The target was a PRC-barrel domain containing protein from Actinomycetes (possibly a single domain of it).

Target sequence: MGYKERRAEMIATQAAPHLEPGEQVQTGFMTVTGWGIFTVPAETFVVTDRAILIVGRGGAQRLPRDVRFGKPTGIYHRIKLDRTYKVHRQWYQEVIAADEALREMQTHDDPTADEH

Starting antibody Fv, numbered sequentially along each chain: VH: QVQLQESGPGLVKPSETLSLTCSVSGASILYYQSIWIRQPAGKGLEWIGRFSLYSEATYNPSLRSRVTMSVDTSKNQFSLKLTSVTAADTAVYYCARGRYRPEKDKLEYYWGQGTLVTVSS VL: DIQMTQSPATLSASVGDRVSITCRASQSIGSLLAWYQQKPGKAPKLLIYKASTLQSGVPSRFSGSGSGSEFTLTISSLQPDDFAIYYCQQMRSDSSTFGQGTKVEIK

The predicted pose of the binder on its target:
């Protein structure tokens, strides 16, 4: 099993106990903690059609699905929510996908989006 | 008492592959960064790369096309392969492992004793 | 790559001297720096991480200072055991780099 498949299974496994019936996972990524090159996984972000789930050692936290994570740059991207989270560039495609999915959801919910 | 020990051939012929294994005792490798560093005689330290099970391996760009790191979790070992070696690859090779413990503000960073690999006909 | 430049390359000193070694990064690394001591035939020994945090078991005569792109390792009163080669290492990038080393030798 390759790295990309292994990390996708990690996201799915972390998400499963915390999803509501019918809730759809859009994407996911992991945060890190540590110092310098000595980092370890900290939280798993599970981004759904309803919420941002932050799965950690003490359980899961459910936040509203209304915040953009921002365009990531550099080696680590910082996401400011209830606190600041750090994401390594290996996850940047998933961070971008989360913001893309949010934009698509907001476009569908705007009744004036197609009038022009 | 965490201990690391490098093992592998001390002599490698030019154009062949250098292979080393780091055996770790006293702690599991599952939650640590696994690292290779080398030092040619009379010269400075050169980073080769790092690996962990939950991240993609990263390598020194000057070596990336020739280097592969791997792990055997059942044996608590990690390994280095460097292909197409030349005399310039003659060095002492160190394995190392590290983890930062934020709750203690402590860096756990352990090195092996090093093993000399000579590239010669 | 972030280049690390140490100075001096060689430092001659006597027991009891205060000595300082500098390390300069080619771009800002914040406090993501470590210092090592290496004696002949042995692996490097970590002295300081986070630019100024002393590793457990390292004598208090060692100290580190600096942030951003310029860093200093200081030995307040040189002891016979301190004659060695010292290296800095940046910990900011995925491919870490070391300084070229500073040899501290007996005058």
């Amino acid at each position: 099993m390759g790295y990309k498949e292994r990390r996708a299974e990690m996201i799915a496994t972390q998400a499963a106990p915390h999803l509501e019936p019918g809730e759809q996972v859009q994407t996911g990524f992991m945060t890190v903690t540590g110092w310098g090159i000595f980092t370890v996984p900290a939280e798993t972000f599970v981004v759904t059609d309803r919420a941002i789930l932050i799965v950690g050692r003490g359980g899961a936290q459910r936040l509203p699905r209304d915040v953009r994570f921002g365009k990531p740059t550099g080696i680590y991207h910082r996401i400011k929510l209830d606190r600041t989270y750090k994401v390594h560039r290996q996850w940047y495609q998933e961070v971008i996908a989360a913001d893309e999915a949010l934009r698509e959801m907001q476009t569908h919910d705007d009744p004036t989006a197609d009038e022009h | 008492q965490v201990q690391l020990q490098e093992s592998g051939p001390g002599l490698v012929k030019p154009s062949e592959t250098l292979s080393l294994t780091c055996s770790v005792s006293g702690a599991s490798i599952l939650y640590y960064q696994s690292i290779w560093i080398r030092q040619p005689a009379g010269k400075g330290l050169e980073w080769i790369g790092r690996f962990s099970l939950y991240s993609e391996a990263t390598y020194n760009p000057s070596l990336r096309s020739r280097v592969t790191m791997s792990v055997d979790t059942s044996k608590n070992q990690f390994s280095l392969k460097l292909t197409s070696v030349t005399a310039a690859d003659t060095a002492v090779y160190y394995c190392a492992r590290g983890r930062y413990r934020p709750e203690k503000d402590k860096l756990e960073y352990y090195w092996g004793q090093g093993t000399l690999v000579t590239v010669s006909s | 790559d972030i280049q690390m430049t140490q100075s001096p390359a060689t430092l001659s000193a006597s027991v009891g001297d205060r000595v300082s070694i500098t390390c300069r990064a080619s771009q800002s690394i914040g406090s993501l720096l470590a210092w090592y001591q290496q004696k002949p035939g042995k692996a490097p020994k970590l002295l300081i991480y986070k630019a100024s945090t002393l590793q457990s078991g390292v004598p208090s005569r060692f100290s580190g200072s600096g942030s951003g792109s310029e860093f200093t390792l200081t030995i307040s009163s040189l002891q016979p055991d301190d004659f060695a080669i010292y290296y800095c290492q940046q910990m900011r990038s995925d491919s870490s780099t070391f300084g070229q080393g500073t040899k501290v030798e007996i005058k």

All structures and outcomes here came from computation, and no affinity was measured.

The first mutant, heavy-chain p.Arg99Tyr with light-chain p.Lys50Leu, underperformed the starting design in silico. Arg99 in CDR-H3 had only grazed target Phe38, while Lys50 in CDR-L2 had rested against target Trp35. The mutant could not be placed on the target with confidence, so the effect of trading these positive charges for hydrophobic side chains had no structural explanation.

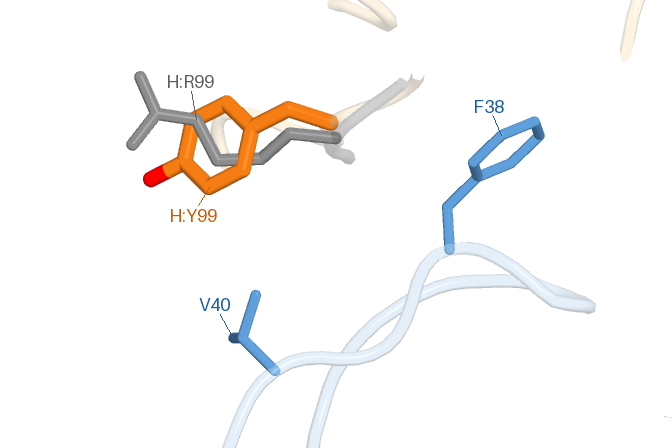
Heavy-chain p.Arg99Tyr is overlaid on the earlier pose near target Phe38 and Val40, with the old side chain gray, the new one orange and target residues blue. Dashes in these pictures mark polar contacts in a single prediction; the text counts only contacts that most of the models share.

Heavy-chain p.Ser52Asp with light-chain p.Met91Leu was computed to be favorable. Neither Ser52 nor Asp52 in CDR-H2 held a steady contact. In CDR-L3, Leu91 lay against target Trp35, Ile37 and Phe38 as methionine had, and its less flexible side chain may have suited this hydrophobic patch. Heavy-chain Tyr54 left target Pro41 for Arg6 and Arg7, forming a backbone hydrogen bond to Arg7, while heavy-chain Gln33 and Ile35 lost their packing on target Phe38. Neither substitution could be credited alone, and both were carried forward in the best design so far.

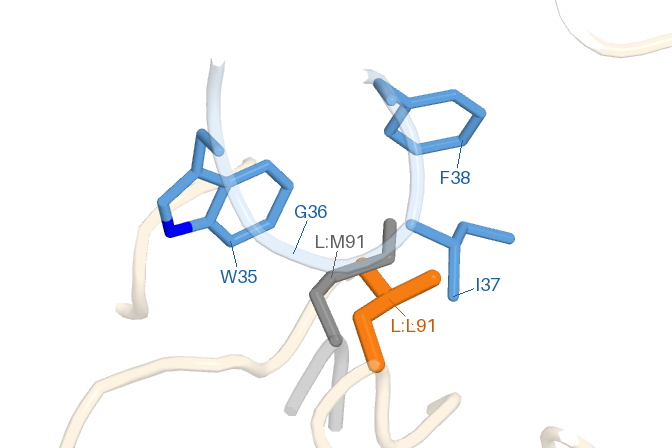
Light-chain p.Met91Leu is shown with target Trp35, Gly36, Ile37 and Phe38.

The calculation disfavored heavy-chain p.Tyr54Met with p.Arg99Thr. In CDR-H2, Met54 kept the tyrosine's contacts with target Arg6, Arg7 and Met10, but exchanged Met30 for Trp91. Thr99 touched target Val40, as arginine did in the best design so far. Neighboring heavy-chain Tyr100, however, lost its packing and backbone hydrogen bond with target Phe38, which may have been the cost.

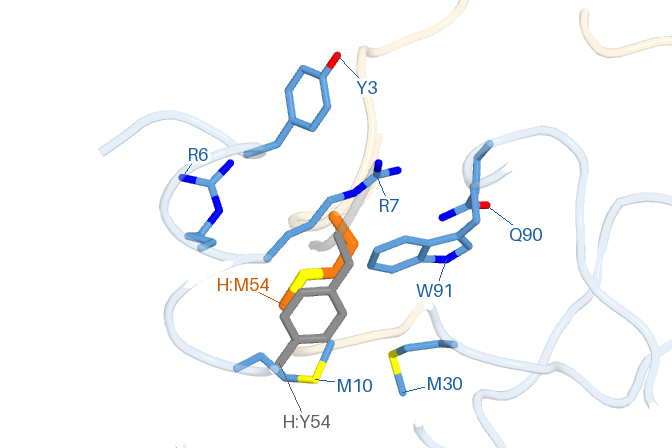
Heavy-chain p.Tyr54Met is shown with target Arg6, Arg7, Met10, Met30 and Trp91.

Heavy-chain p.Tyr100Phe with light-chain p.Leu91Asp was computed to be unfavorable. Tyr100 in CDR-H3 had covered target Gly34, Trp35 and Phe38, whereas Phe100 reached only Gly34 and lacked the backbone bond to Phe38. Asp91 touched target Gly36 and Ile37 but gave up both aromatic rings, and heavy-chain Trp47 lost target Ile37. A carboxylate is costly to bury among hydrophobic residues, making Asp91 a plausible cause.

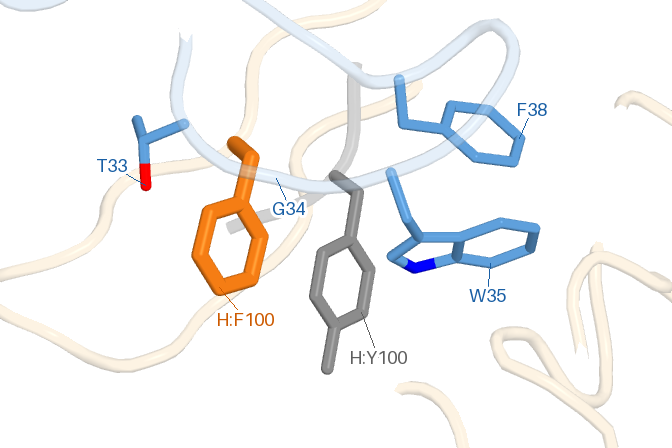
Heavy-chain p.Tyr100Phe is shown with target Thr33, Gly34, Trp35 and Phe38.

Heavy-chain p.Ile35Ala with p.Tyr54Met underperformed by a wide margin in silico. Ile35 in CDR-H1 had been at the fringe of target Phe38, and Tyr54 had spanned target Arg6, Arg7, Met10 and Met30. No reliable binding geometry emerged. Since Met54 had been accommodated earlier, shrinking the largely inward-facing Ile35 may have added to the damage.

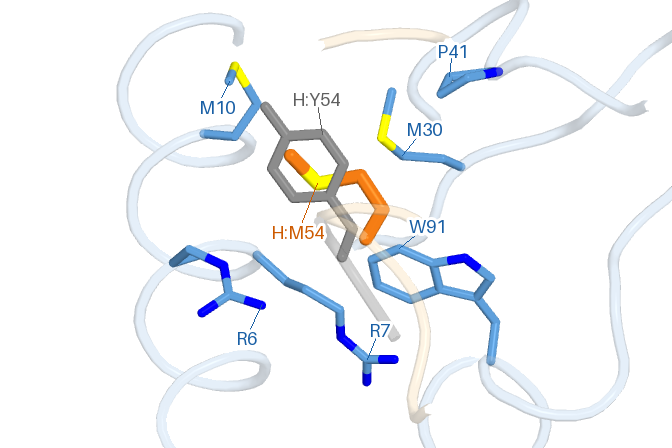
Heavy-chain p.Tyr54Met is shown with target Arg6, Arg7, Met10, Met30, Pro41 and Trp91.

Heavy-chain p.Ser55Thr with p.Leu107Asp was disfavored by the calculation. Thr55 in CDR-H2 preserved the serine's hydrogen bond to target Gln90 and added contact with Trp91. In CDR-H3, Leu107 had leaned on target Phe38, but Asp107 instead hydrogen-bonded to target Thr33 and the Gly34 backbone. The antibody shifted, and heavy-chain Arg50, Arg99 and Tyr100 lost contact with target Ile37, Val40 and Gly34, respectively. The new polar bonds apparently did not repay the lost packing.

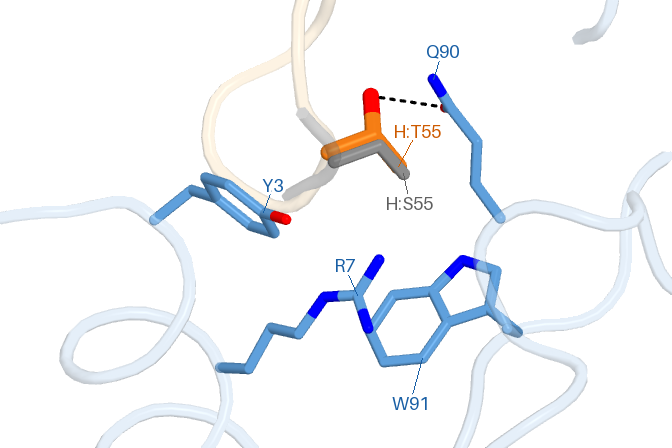
Heavy-chain p.Ser55Thr is shown with target Tyr3, Arg7, Gln90 and Trp91.

Light-chain p.Ser31Tyr with p.Tyr49Gly also underperformed in silico. Position 31 in CDR-L1 only brushed target Trp35, whether serine or tyrosine. Framework Tyr49 had packed against that tryptophan, and glycine scarcely reached it. The ring added at one position evidently did not replace the ring removed at the other.

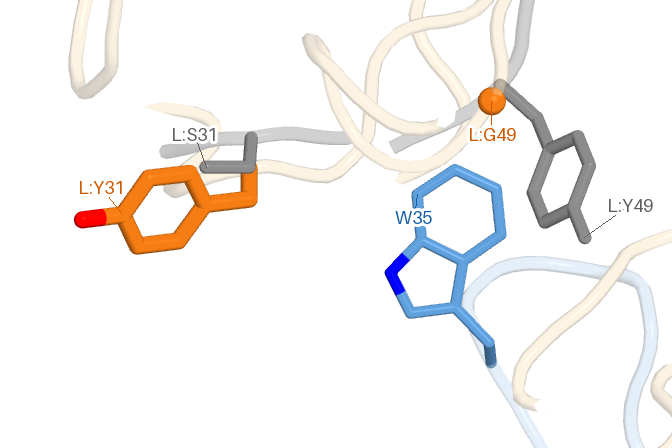
Light-chain p.Ser31Tyr and p.Tyr49Gly are shown with target Trp35.

For heavy-chain p.Ser55Ile with p.Glu56Tyr, the computed outcome was unfavorable. Ile55 had no hydroxyl to bond with target Gln90 and merely skimmed Tyr3. Tyr56 lay against target Tyr3 and Gln90 but lost the backbone hydrogen bond that Glu56 had made to Gln90. Heavy-chain Tyr54 gained target Pro41 while losing its Arg6 packing and Arg7 bond. Greater bulk here seemed to disturb the polar contacts of CDR-H2.

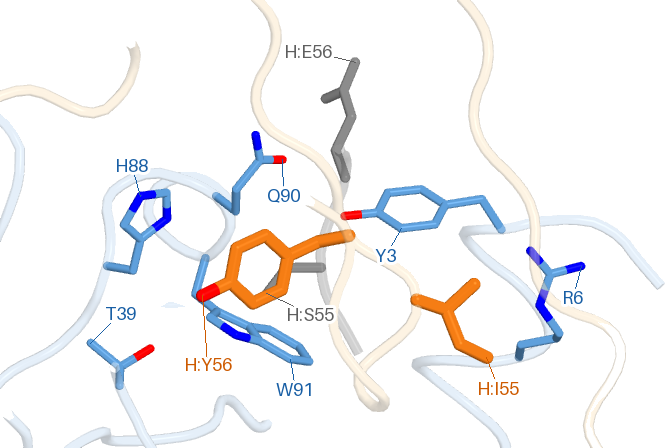
Heavy-chain p.Ser55Ile and p.Glu56Tyr are shown near target Tyr3, His88 and Gln90, with the old binder overlaid on the new pose.

Heavy-chain p.Tyr100Phe with light-chain p.Asp94Glu was computed to be about neutral and was not retained. Phe100 reproduced the tyrosine's contacts, including the backbone bond to target Phe38. Glu94 in CDR-L3 kept the hydrogen bond to target His88 and gained packing on Ile75, but lost the salt bridge to Arg89. The Tyr100 hydroxyl thus looked dispensable, strengthening the suspicion that light-chain Asp91 had caused the earlier decline.

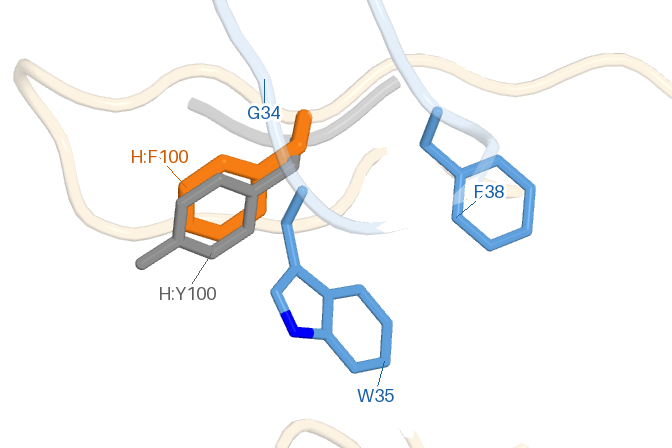
Heavy-chain p.Tyr100Phe is shown with target Gly34, Trp35 and Phe38.

The calculation disfavored heavy-chain p.Tyr54Phe with p.Glu56Phe. Phe54 touched target Met10, Met30 and Pro41 but no longer Arg6 or Arg7. Phe56 met target Tyr3, His88 and Gln90 without the backbone bond to Gln90. Heavy-chain Leu53 and Tyr100 also lost their backbone bonds to target Arg6 and Phe38. A new bond from heavy-chain Arg50 to the target Ile37 backbone was seemingly too little compensation.

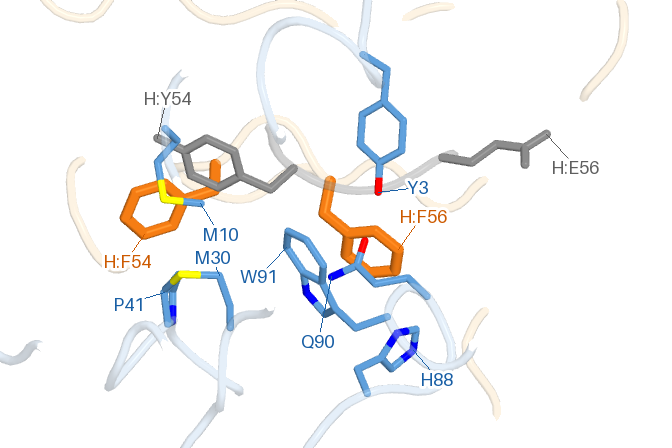
Heavy-chain p.Tyr54Phe and p.Glu56Phe are shown with target Tyr3, Met10, Met30, Pro41, His88 and Gln90.

Heavy-chain p.Ser55Gly with light-chain p.Tyr49Trp underperformed in silico. Trp49 still packed against target Trp35, but Gly55 lost the serine's hold on target Gln90. The antibody settled differently, with heavy-chain Asp52 bonding to target His88 while heavy-chain Leu53 and Tyr54 let go of target Arg6. Either a more flexible CDR-H2 or the larger light-chain ring could have driven the shift.

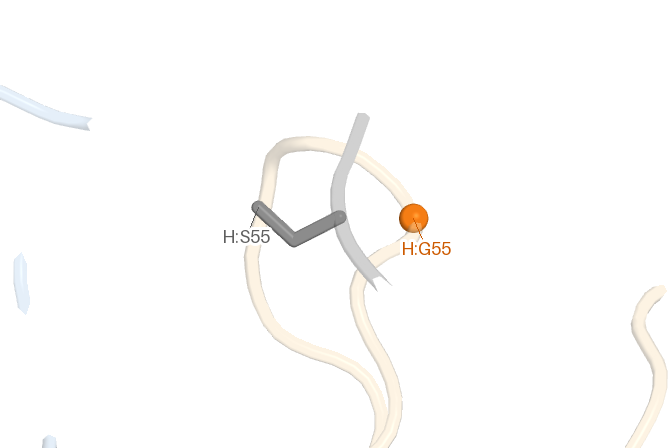
Heavy-chain p.Ser55Gly is shown with the old binder overlaid on the new pose and no target residue near enough to draw.

Heavy-chain p.Ile35Gly with p.Tyr54Phe was computed to be unfavorable. Gly35 lost the isoleucine's marginal contact with target Phe38. Phe54 kept the tyrosine's packing partners and added target Pro41, but lacked the backbone bond to Arg7. Heavy-chain Glu56 lost its bond to target Gln90, and heavy-chain Arg99 came close to target Arg57, a potentially repulsive pairing.

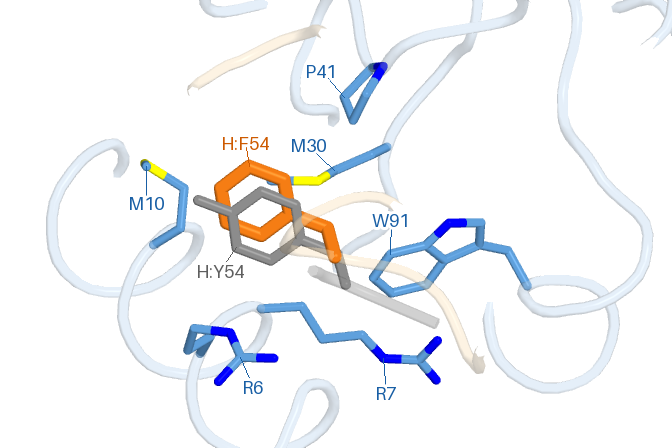
Heavy-chain p.Tyr54Phe is shown with target Arg6, Arg7, Met10, Met30 and Pro41.

Heavy-chain p.Tyr32Gln with p.Thr58Asn outperformed the best design so far in silico, and both substitutions were carried forward. Tyr32 in CDR-H1 had made no steady contact, and Gln32 only grazed target Val40. Asn58 in CDR-H2 remained at the edge of target Gln90, like threonine. Heavy-chain Tyr54 added target Pro41 to its existing partners. The substituted residues' own contacts did not explain the gain, which may have come from how the loops were seated.

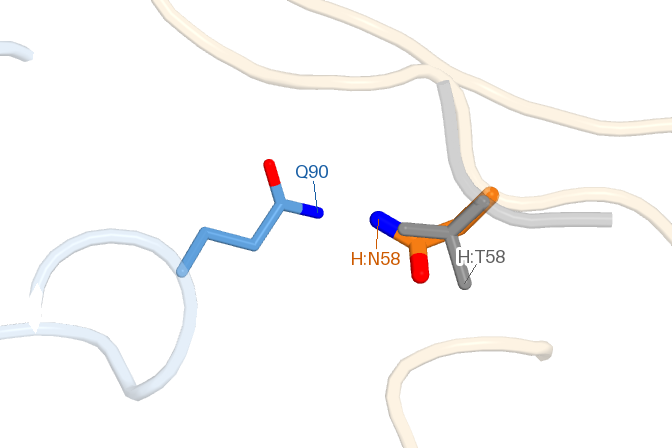
Heavy-chain p.Thr58Asn is shown with target Gln90.

Heavy-chain p.Gly98Leu with light-chain p.Ser93Asp was strongly disfavored by the calculation. Leu98 in CDR-H3 pressed against target Phe38, which glycine had hardly reached. Asp93 in CDR-L3 kept a faint contact with target Ile37 but lost that with Ile75. Heavy-chain Tyr100 lost its backbone bond to target Phe38, and heavy-chain Tyr54 lost its Arg7 bond and Pro41 packing. Crowding by the leucine, or charge near the isoleucines, may have been responsible.

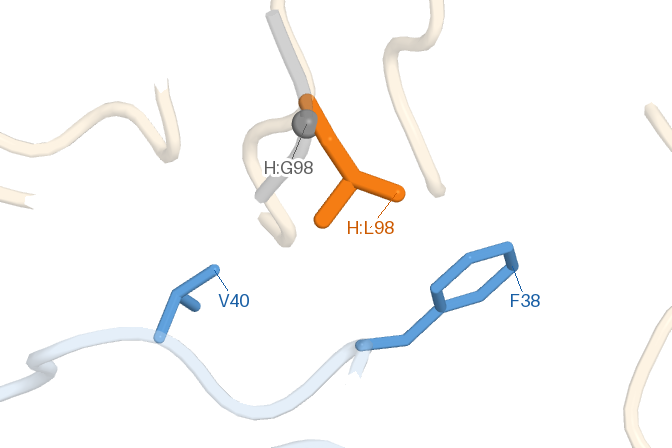
Heavy-chain p.Gly98Leu is shown near target Phe38 and Val40, with the old binder overlaid on the new pose.

Heavy-chain p.Arg50Trp with p.Tyr100His was computed to be highly unfavorable. Arg50 in CDR-H2 had lain against target Ile37, and Tyr100 against target Gly34 and Trp35. The mutant's placement was too uncertain to show what went amiss, although both a rigid, bulky ring and a smaller, more polar one could have disturbed this snug region.

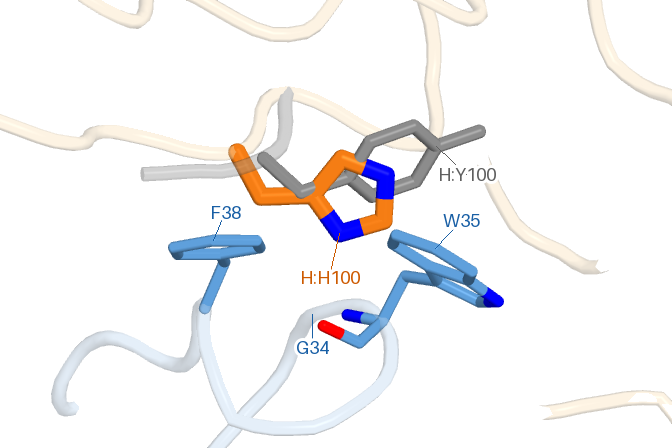
Heavy-chain p.Tyr100His is overlaid on the earlier pose near target Gly34, Trp35 and Phe38.

Heavy-chain p.Ser55Glu with p.Tyr100Phe fell far below the best design so far in silico. Ser55 now only skirted target Tyr3, Arg7 and Gln90, whereas Glu55 packed against Gln90. Phe100 kept the tyrosine's contacts and added packing on target Phe38. These contacts did not explain the decline. Phe100 had appeared in a neutral mutant, so suspicion fell on Glu55, which added negative charge near heavy-chain Asp52 and Glu56.

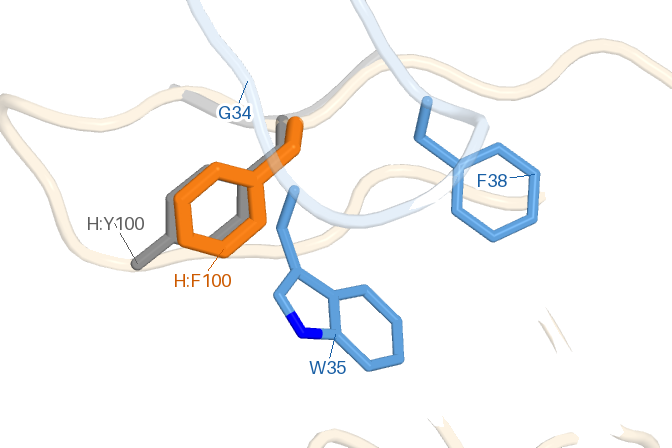
Heavy-chain p.Tyr100Phe is shown with target Gly34, Trp35 and Phe38.

Heavy-chain p.Tyr54Met with p.Tyr100Leu was heavily disfavored by the calculation. Met54 retained target Arg6 and Arg7, including the backbone bond, but lost Met10, Met30 and Pro41. Leu100 kept the tyrosine's partners and its backbone bond to target Phe38. The reduced coverage at position 54 was the visible loss, though removing the aromatic surface at position 100 may also have mattered.

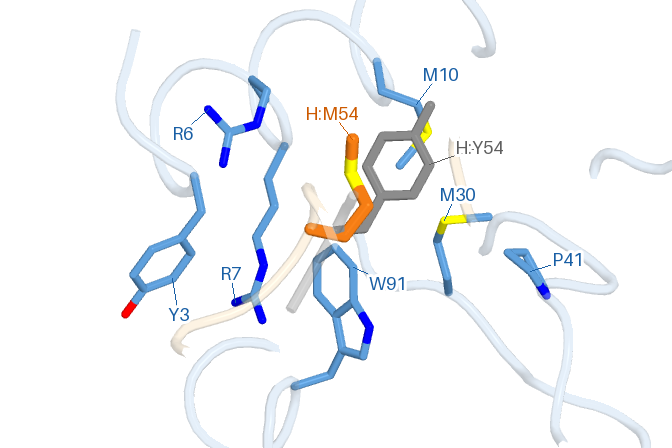
Heavy-chain p.Tyr54Met is shown with target Arg6, Arg7, Met10, Met30 and Pro41.

The best design overall carried heavy-chain p.Tyr32Gln, p.Ser52Asp and p.Thr58Asn with light-chain p.Met91Leu. It far outperformed the starting design in silico, and its interface was predicted with moderate confidence.

Final sequence: VH: QVQLQESGPGLVKPSETLSLTCSVSGASILYQQSIWIRQPAGKGLEWIGRFDLYSEANYNPSLRSRVTMSVDTSKNQFSLKLTSVTAADTAVYYCARGRYRPEKDKLEYYWGQGTLVTVSS VL: DIQMTQSPATLSASVGDRVSITCRASQSIGSLLAWYQQKPGKAPKLLIYKASTLQSGVPSRFSGSGSGSEFTLTISSLQPDDFAIYYCQQLRSDSSTFGQGTKVEIK

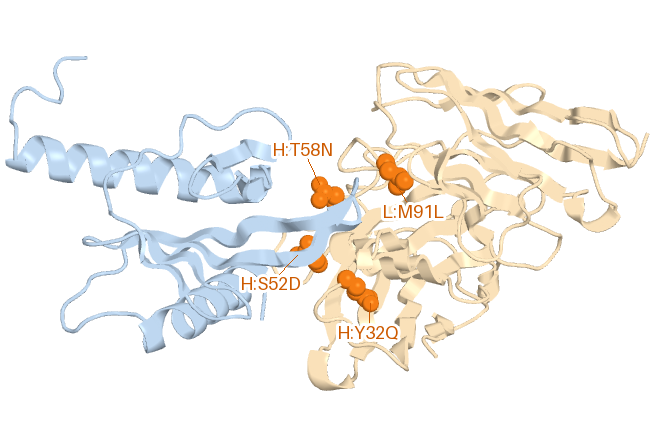
The final complex is shown with the target pale blue, the binder pale orange and side chains that differ from the start as orange spheres.

The predictions favored a binder that enclosed target Trp35, Ile37 and Phe38 in hydrophobic surface. Light-chain Leu91 touched this whole patch and bonded backbone to backbone with Ile37. Light-chain Leu32, Tyr49 and Lys50 surrounded Trp35, heavy-chain Trp47 and Arg50 met Ile37, and heavy-chain Leu107 and Tyr109 covered Phe38. Heavy-chain position 100 did best with tyrosine or phenylalanine and its backbone bond to target Phe38 intact.

In CDR-H2, they favored heavy-chain Tyr54 spanning target Arg6, Arg7, Met10, Met30 and Pro41, with a small serine at position 55. Backbone bonds ran from heavy-chain Leu53, Tyr54 and Glu56 to target Arg6, Arg7 and Gln90, respectively. Light-chain Asp94 supplied an acidic partner for target His88 and Arg89, although glutamate appeared tolerable.

Substitutions were always tested in pairs, so individual effects remained inferences. With that limit, the predictions argued against aspartate at light-chain 91 or heavy-chain 107, shrinking heavy-chain Ile35 or light-chain Tyr49, replacing heavy-chain Tyr54, and adding bulk at heavy-chain 50, 55, 56 or 98. The favored mutants kept most of the central packing and otherwise changed residues that made little direct contact.